# Minibinder variants against an Abyssibacter TonB C-terminal domain-containing protein

Target sequence: MRRAGLIAVLAAGLAGCATSSEPLAEPVAVAPEPQTVPDVFPPLPVIDTQPLVRIAPLYPRAEARDGQQGCVSTVVLVEADGRVSAVRTVDAKPPETFESSAAKALHKWKFKPAAQRGWQPQTLHYTLSGASDQAPTCRNDWSVAELIERTGLEISE

Starting binder sequence: QRIRQKRDNSPEGLRKAAEFRELFRRIGEAKRRGDPALAERLLDEGYEPWNRYRQEYIPPDEPQ

In silico complex, binder last:
């Protein structure tokens, strides 16, 4: 419907002369907020694929200074062409410490192309030279039920 | 695991592994002695080379 142009033209003599030195501030050109629902994925399987390109995560400087070691268990969303489009944390030891570093690295990985996109478990370890035998370990053998419970994702069996 | 590069048992790889083991031993000791300035200086000097080393090698003493 293009009725807006009709009325605005007729009122031109009124609005154009004395009035607002400001245009009607209409940031309506900004798209509505349809992206307020992030992270909604359709039901997707766990897929059997393998990394072709692996990038070691950057060890965070503060944790290196403090002698903090750890691990992060994730699922990565592998697209059919092998790219990583999403990363979700399944477990982290300690919590809220290494997840950002792990996600940044995993987004740079490439996997063997697969018949369909899906989730792939990946676990990263953060060890300091000379102290690796003292580092926490994280599982990578999660069941689909455990993954759903820990991530809230709709994972098909 | 999947982030690990291959082990490097060459003389250069072993020397780097020993260098970074000593770096973190010294950082830890400086902190225990209450010398955070020394710990920070050691980290400032060693952190970037160490992260590059981690991208290229699996230290010989890390589990597979």
């Amino acid at each position: 419907m293009r009725r807006a142009g009709l009325i605005a033209v007729l009122a031109a003599g009124l609005a154009g002369c004395a009035t607002s030195s400001e245009p009607l501030a209409e940031p309506v050109a900004v798209a509505p907020e349809p992206q307020t629902v992030p992270d909604v994925f359709p039901p997707l399987p766990v897929i059997d694929t393998q990394p072709l390109v692996r990038i070691a995560p950057l060890y965070p400087r503060a944790e290196a200074r403090d002698g903090q070691q750890g691990c992060v268990s994730t699922v990565v969303l592998v697209e059919a062409d092998g790219r990583v489009s999403a990363v979700r944390t399944v477990d982290a030891k300690p919590p809220e410490t290494f997840e950002s570093s792990a996600a940044k690295a995993l987004h740079k990985w490439k996997f063997k192309p697969a018949a369909q996109r899906g989730w792939q478990p990946q676990t990263l370890h953060y060890t300091l030279s000379g102290a690796s035998d003292q580092a926490p370990t994280c599982r990578n053998d999660w069941s689909v039920a455990e993954l759903i419970e820990r991530t809230g994702l709709e994972i098909s069996e | 695991q999947r982030i690990r590069q291959k082990r490097d048992n060459s003389p250069e790889g072993l020397r780097k592994a020993a260098e970074f083991r000593e770096l973190f031993r010294r950082i830890g000791e400086a902190k225990r002695r209450g010398d955070p300035a020394l710990a920070e200086r050691l980290l400032d000097e060693g952190y970037e080379p160490w992260n590059r080393y981690r991208q290229e090698y699996i230290p010989p003493d890390e589990p597979q």

The site on this Abyssibacter protein combines a loop and helix running from Arg54 to Asp66 with Trp109 and a strand and loop from Gln122 to Ser132. The target's Tyr59, Ala64 and Leu128 form a nonpolar patch beside the positively charged Arg61 and Arg65. The 64-residue binder covers the site with its second and third helices and its C-terminal tail.

All structures and outcomes here are computed from modelled interfaces, not measured. Each variant is made from, and compared with, the best design so far, called the template. Mutations are always in the binder.

1. Arg2→Asp and Asp44→Gly alter a loop residue that grazes target Arg54 and a third-helix residue that forms a salt bridge with target Arg61. The variant ranks about the same, and the template stays. Asp2 gains a salt bridge to target Arg54 while Gly44 hardly reaches Arg61, so gain and loss may cancel.

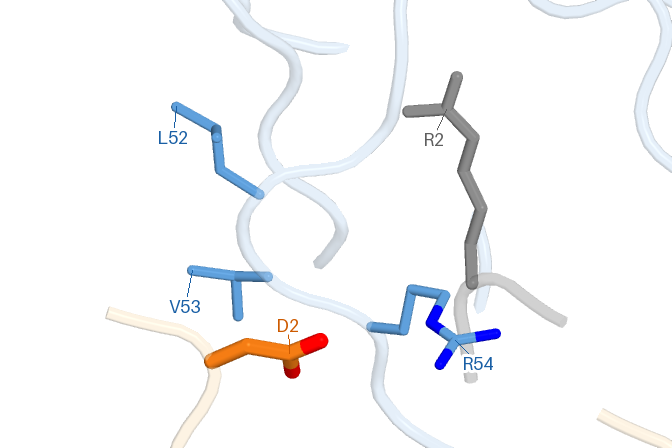
Arg2→Asp near target Leu52, Val53 and Arg54, with the old binder overlaid on the new pose (old side chain gray, new orange, target blue). In every panel, a dashed line is a polar contact in that particular model; only those that persist from model to model count as bonds in the text.

2. Ile27→Arg replaces a second-helix residue in slight contact with target Arg65. It ranks far worse. Arg27 packs against Arg65 and hydrogen-bonds to its backbone, but the binder shifts, losing the Lys31 bond to that backbone and interactions with target Arg61 and Ser129. Extra positive charge may be awkward beside the target's arginines.

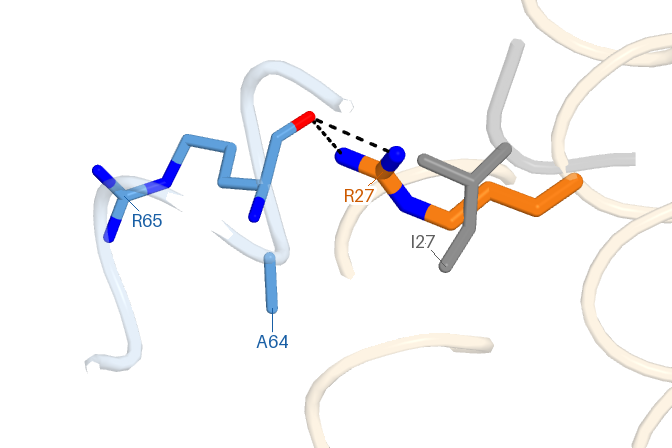
Ile27→Arg beside target Ala64 and Arg65.

3. Phe24→Leu and Trp50→Phe shrink two aromatics that lie against target Ala64 and Leu128; Trp50 also meets target Tyr59 and hydrogen-bonds to Ser129. The pair ranks far worse, with no reliable binding pose. Thinner coverage of the nonpolar patch is a plausible cause, though this variant cannot separate the mutations.

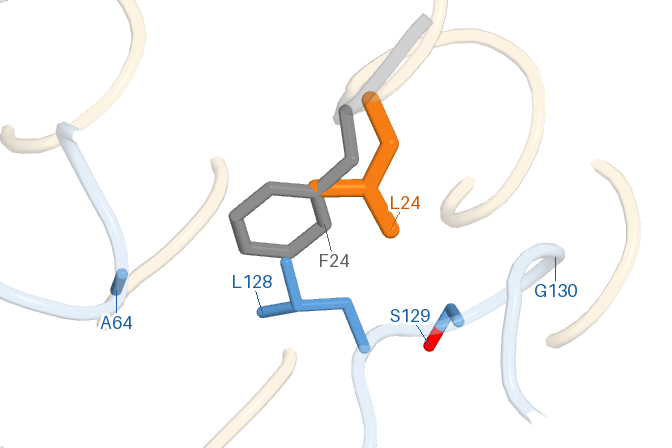
Phe24→Leu overlaid on the earlier pose, with target Ala64, Leu128, Ser129 and Gly130.

4. Arg2→Ser changes the residue grazing target Arg54, and Trp50→Phe again changes the ring on the nonpolar patch. This variant ranks better and becomes the template. Ser2 has no stable contact, while Phe50 keeps target Tyr59 and Leu128 but gives up Ala64 and Ser129. The pose shifts, and binder Asp61 trades bonds to target Gly130 and Ser132 for a salt bridge with target Arg54. The smaller ring may allow better seating, but either mutation could contribute.

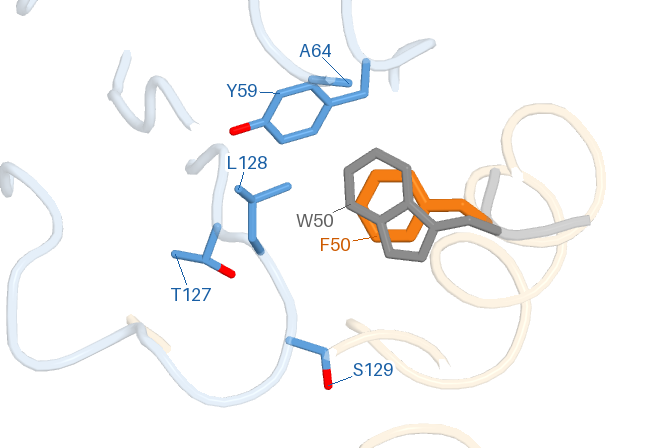
Trp50→Phe among target Tyr59, Ala64, Leu128 and Ser129.

5. Glu40→Lys reverses a charge paired with target Arg61 and Arg65, and Arg54→Asn shortens a side chain that lies on target Tyr59 and bonds to the Pro57 backbone. The result ranks far worse and cannot be placed with confidence. Charge repulsion and lost reach are both reasonable explanations.

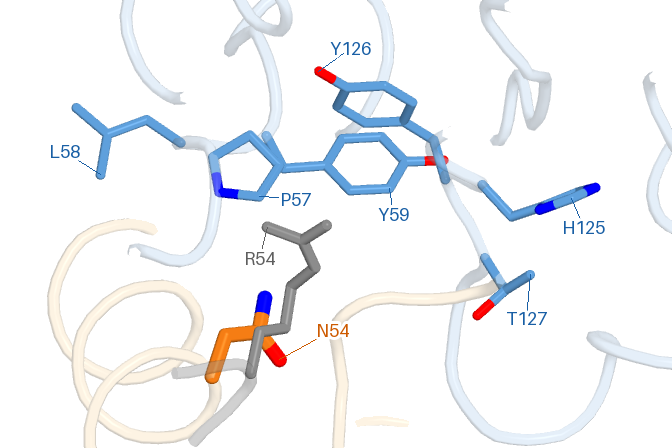
Arg54→Asn near target Pro57, Tyr59 and His125.

6. Arg54→Leu changes the same partner of target Pro57 and Tyr59. With it, Pro60→Leu replaces a tail residue that touches target Pro57, Trp109 and Leu124 and shares a backbone hydrogen bond with His125. Together they rank worse. Leu54 retains only Tyr59, Leu60 meets target Ala56 and Trp109, and the shifted binder loses its Asp61 salt bridge. Nonpolar packing apparently does not repay the lost polar bonds.

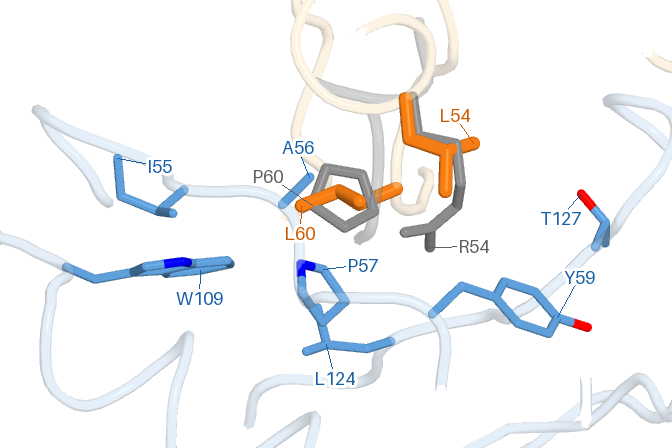
Pro60→Leu and Arg54→Leu with target Ala56, Pro57, Tyr59 and Trp109.

7. Tyr47→Met replaces a third-helix ring that contacts target Leu58, Tyr59 and Arg61 and bonds to the Tyr59 backbone. The mutation ranks better and is carried forward. Met47 rests against target Tyr59 and Ala64, binder Leu43 moves from Arg61 to Ala64, and the binder's Glu40 backbone gains a bond to Arg61. A flexible nonpolar chain probably fits this patch well enough to outweigh the lost hydrogen bond.

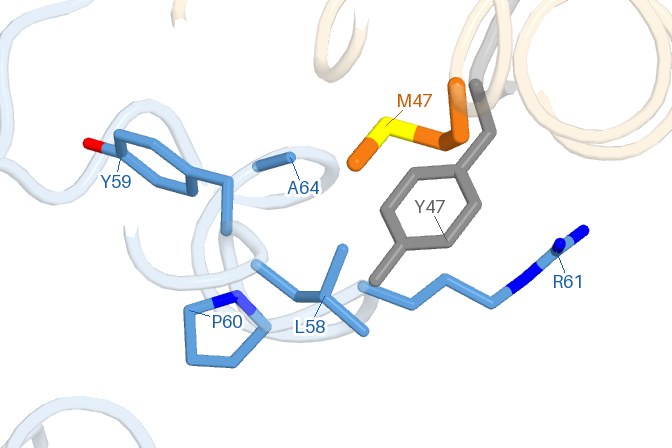
Tyr47→Met beside target Leu58, Tyr59, Arg61 and Ala64.

8. Pro36→Asp changes a third-helix residue with no lasting target contact. The ranking is essentially unchanged, and the template keeps proline. Asp36 also stays clear of the target, which probably explains the indifference.

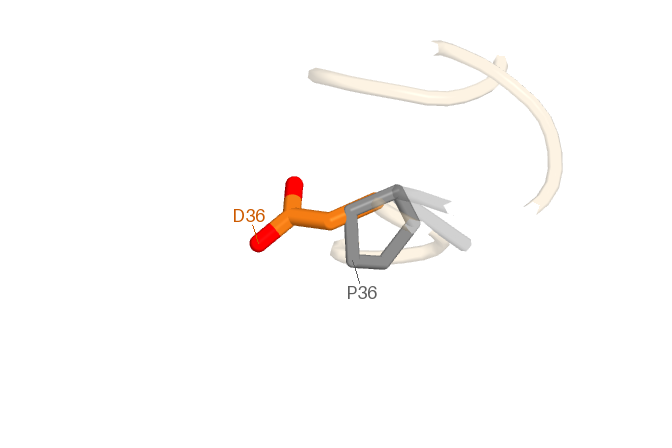
Pro36→Asp, with no target residue near enough to draw.

9. Phe20→Thr alters a second-helix residue that brushes target Ser129, while Arg54→Phe replaces the contact with target Pro57 and Tyr59. This combination ranks far worse, leaving no dependable pose. Phenylalanine cannot supply arginine's hydrogen bond, and losing Phe20 might also loosen the binder's own fold.

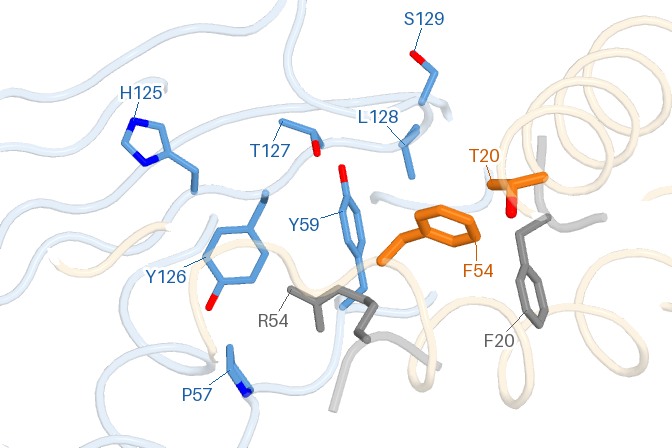
Arg54→Phe and Phe20→Thr near target Pro57, Tyr59 and Ser129.

10. Phe24→Leu, now alone, changes the second-helix ring against target Ala64 and Leu128. It ranks far worse, and the binder's placement becomes uncertain. Leucine is also nonpolar, so the ring's size and flat shape seem to matter. This mutation may also account for variant 3.

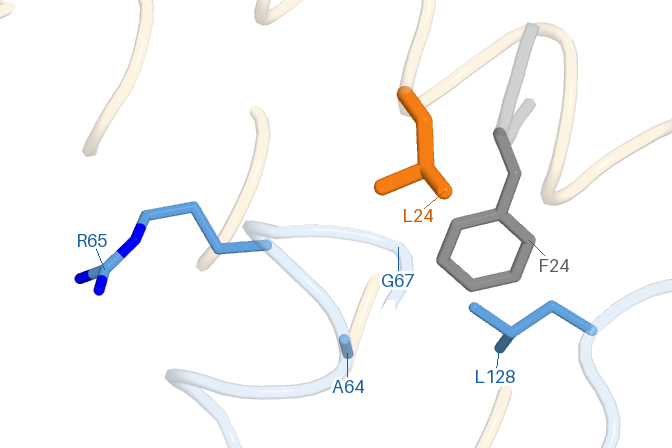
Phe24→Leu with target Ala64, Arg65 and Leu128.

11. Pro63→Glu replaces a tail residue resting on target His125. The variant ranks worse. Glu63 finds no steady partner, the pose moves, and binder Pro60 loses its packing against target Ala56, Pro57 and Trp109. Proline's rigidity may help hold the whole tail in place.

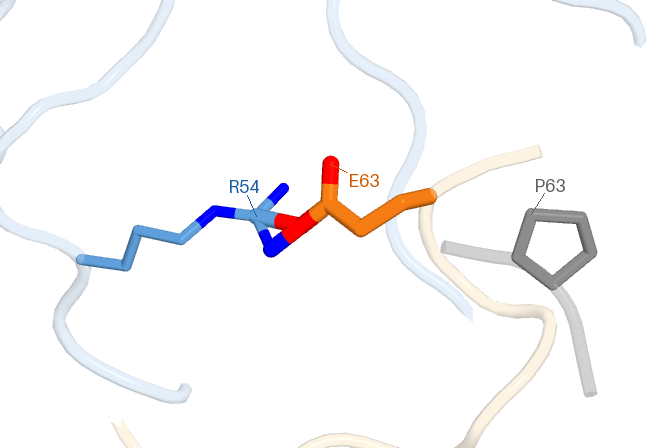
Pro63→Glu and target Arg54, with the old binder overlaid on the new pose.

12. Phe24→Ile changes the ring on target Ala64 and Leu128, and Tyr53→Gly removes a third-helix side chain that skims target Ser129. The two rank far worse, without a trustworthy pose. That fits a need for the ring at position 24, although glycine could also destabilize the third helix.

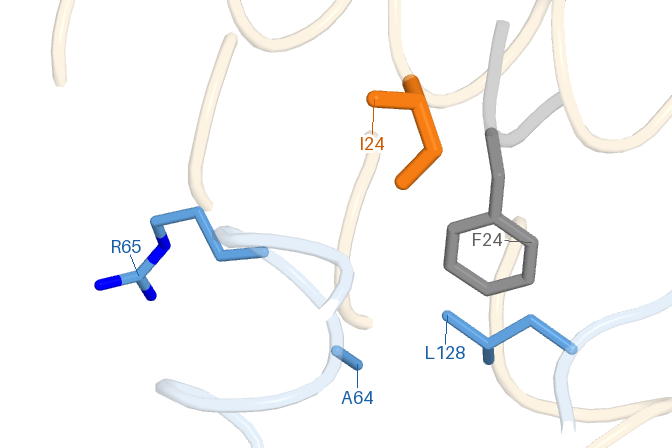
Phe24→Ile beside target Ala64, Arg65 and Leu128.

13. Phe50→Glu replaces the ring against target Tyr59 and Leu128. Gln55→Thr shortens a third-helix residue that touches target Ala56 and bonds to the backbone there and at target Arg54. The variant ranks far worse, and no reliable complex emerges. A carboxylate on the nonpolar patch is probably costly, and threonine may not reach the target backbone.

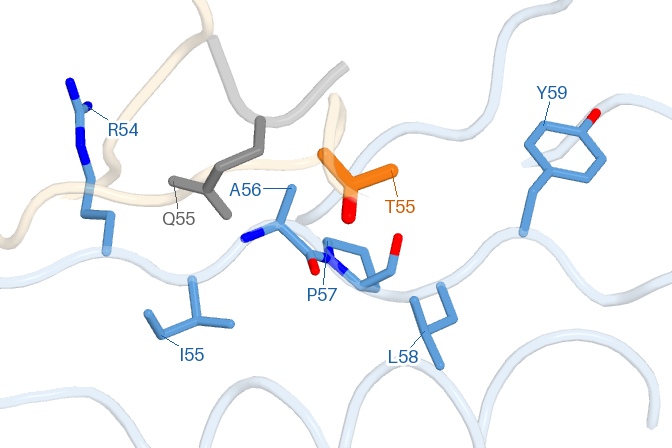
Gln55→Thr overlaid on the earlier pose, along target Arg54 to Tyr59.

14. Asp8→Arg changes a first-helix residue with no steady contact. Lys31→Arg changes a second-helix residue that lies against target Arg65, bonds to its backbone and forms a salt bridge with Asp66. The pair ranks better, and both enter the template. Arg31 keeps those interactions and adds packing against Asp66, while Arg8 remains without a partner. Binder Arg4 now touches target Arg54 and bonds to its backbone despite their like charges, as binder Gln55 loses that bond. Arginine's broader tip may suit position 31, but an indirect effect of Arg8 is also possible.

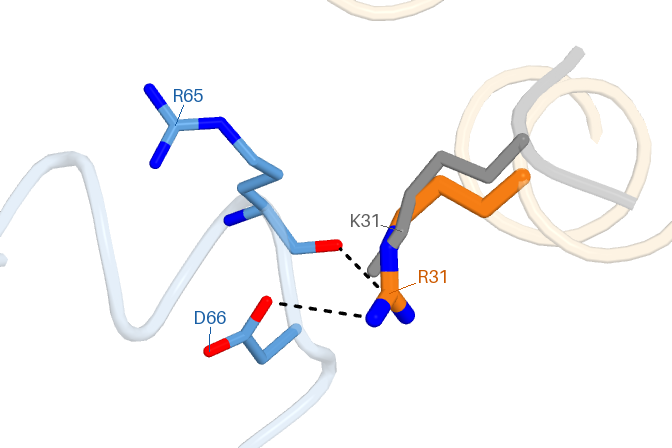
Lys31→Arg with target Arg65 and Asp66.

15. Ser2→Trp enlarges a residue that just reaches target Arg54, and Arg54→Asp reverses the binder charge beside target Pro57 and Tyr59. This ranks worse than the template. Trp2 makes no stable contact, and Asp54 only grazes target Ala56 and Tyr59. Loss of the Pro57 backbone bond and Tyr59 packing is the likelier cause.

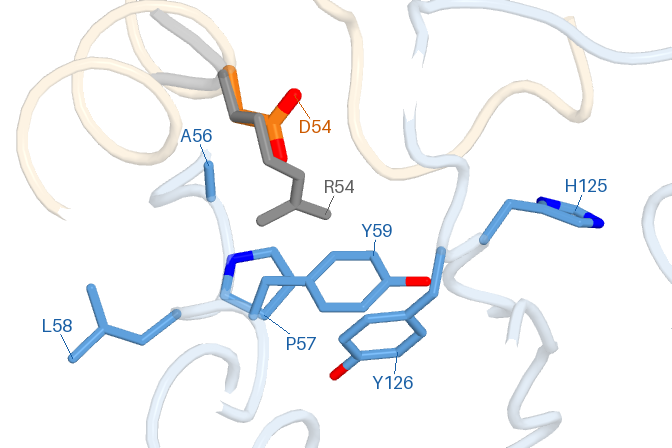
Arg54→Asp near target Ala56, Pro57 and Tyr59.

16. Asn51→Gln lengthens a third-helix residue that touches target Leu58 and bonds to the Tyr59 backbone. Pro60→Glu replaces the tail contact with target Ala56, Trp109 and His125. The variant ranks worse. Both new residues keep these contacts and add others, so local contacts do not explain the result. A looser tail may contribute, as may the lost bond from binder Arg31 to the target Arg65 backbone.

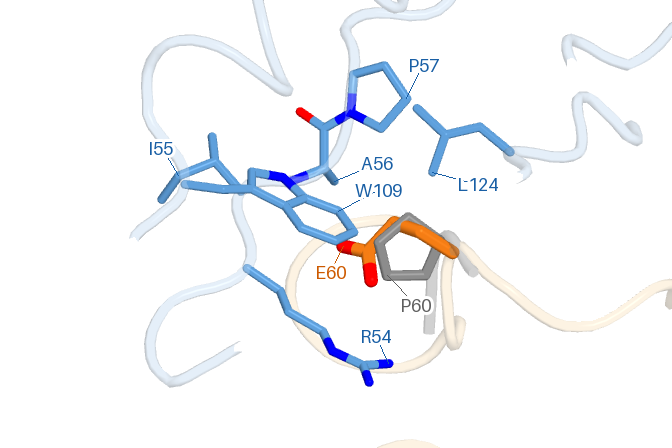
Pro60→Glu among target Ala56, Pro57, Trp109 and Leu124.

17. Asn51→Gln, beside target Leu58 and Tyr59, now accompanies Asp61→Asn, which neutralizes a tail residue touching target Trp109 and salt-bridged to target Arg54. The ranking holds about level, so the template stays. Gln51 again adds Tyr59 packing, and Asn61 keeps Trp109 while hydrogen-bonding to target Arg54 and Gln122, perhaps compensating for the salt bridge. The comparison points to Pro60→Glu as the likelier liability in variant 16.

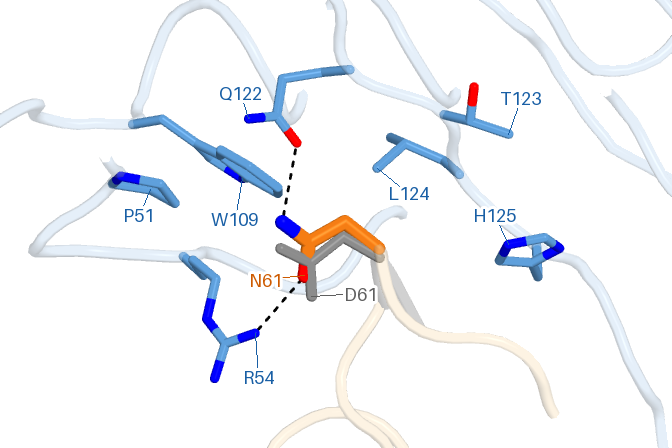
Asp61→Asn with target Arg54, Trp109 and Gln122.

The best design is variant 14, carrying Arg2→Ser, Asp8→Arg, Lys31→Arg, Tyr47→Met and Trp50→Phe. It ranks far better than the start, and its interface is predicted with confidence.

Final binder sequence: QSIRQKRRNSPEGLRKAAEFRELFRRIGEARRRGDPALAERLLDEGMEPFNRYRQEYIPPDEPQ

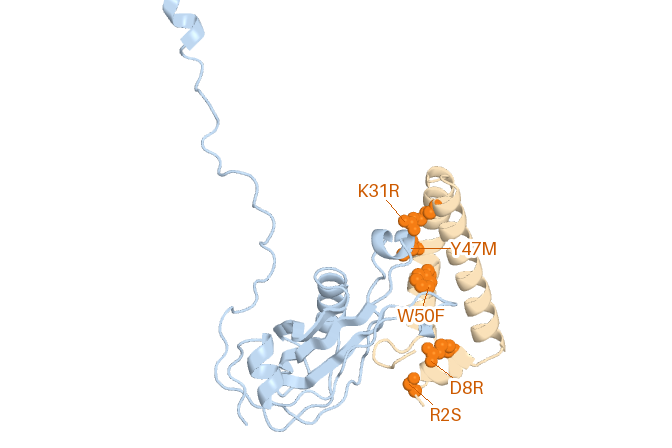
The final complex, with the target pale blue, the binder pale orange and side chains that differ from the start as orange spheres.

The predictions favor a nonpolar center of binder Phe24, Met47 and Phe50 over target Tyr59, Ala64 and Leu128. Single mutations support phenylalanine over leucine at 24 and methionine over tyrosine at 47, whereas Phe50 is supported only as part of a pair. Around this center, the favored design sets acidic Glu40 and Asp44 against the target helix's arginines, and Arg31 against target Arg65 and Asp66.

Binder position 54 appears to need arginine's length and hydrogen bonding to span target Tyr59 and the Pro57 backbone: every replacement ranks worse, though each comes with a second mutation. In the tail, the predictions favor prolines at 60 and 63, against target Trp109 and His125. Binder position 36 tolerates aspartate, and positions 51 and 61 accept conservative changes together. The changes to avoid are an aliphatic residue at 24, arginine at 27, glutamate in place of the tail prolines and, less certainly, lysine at 40 or glutamate at 50.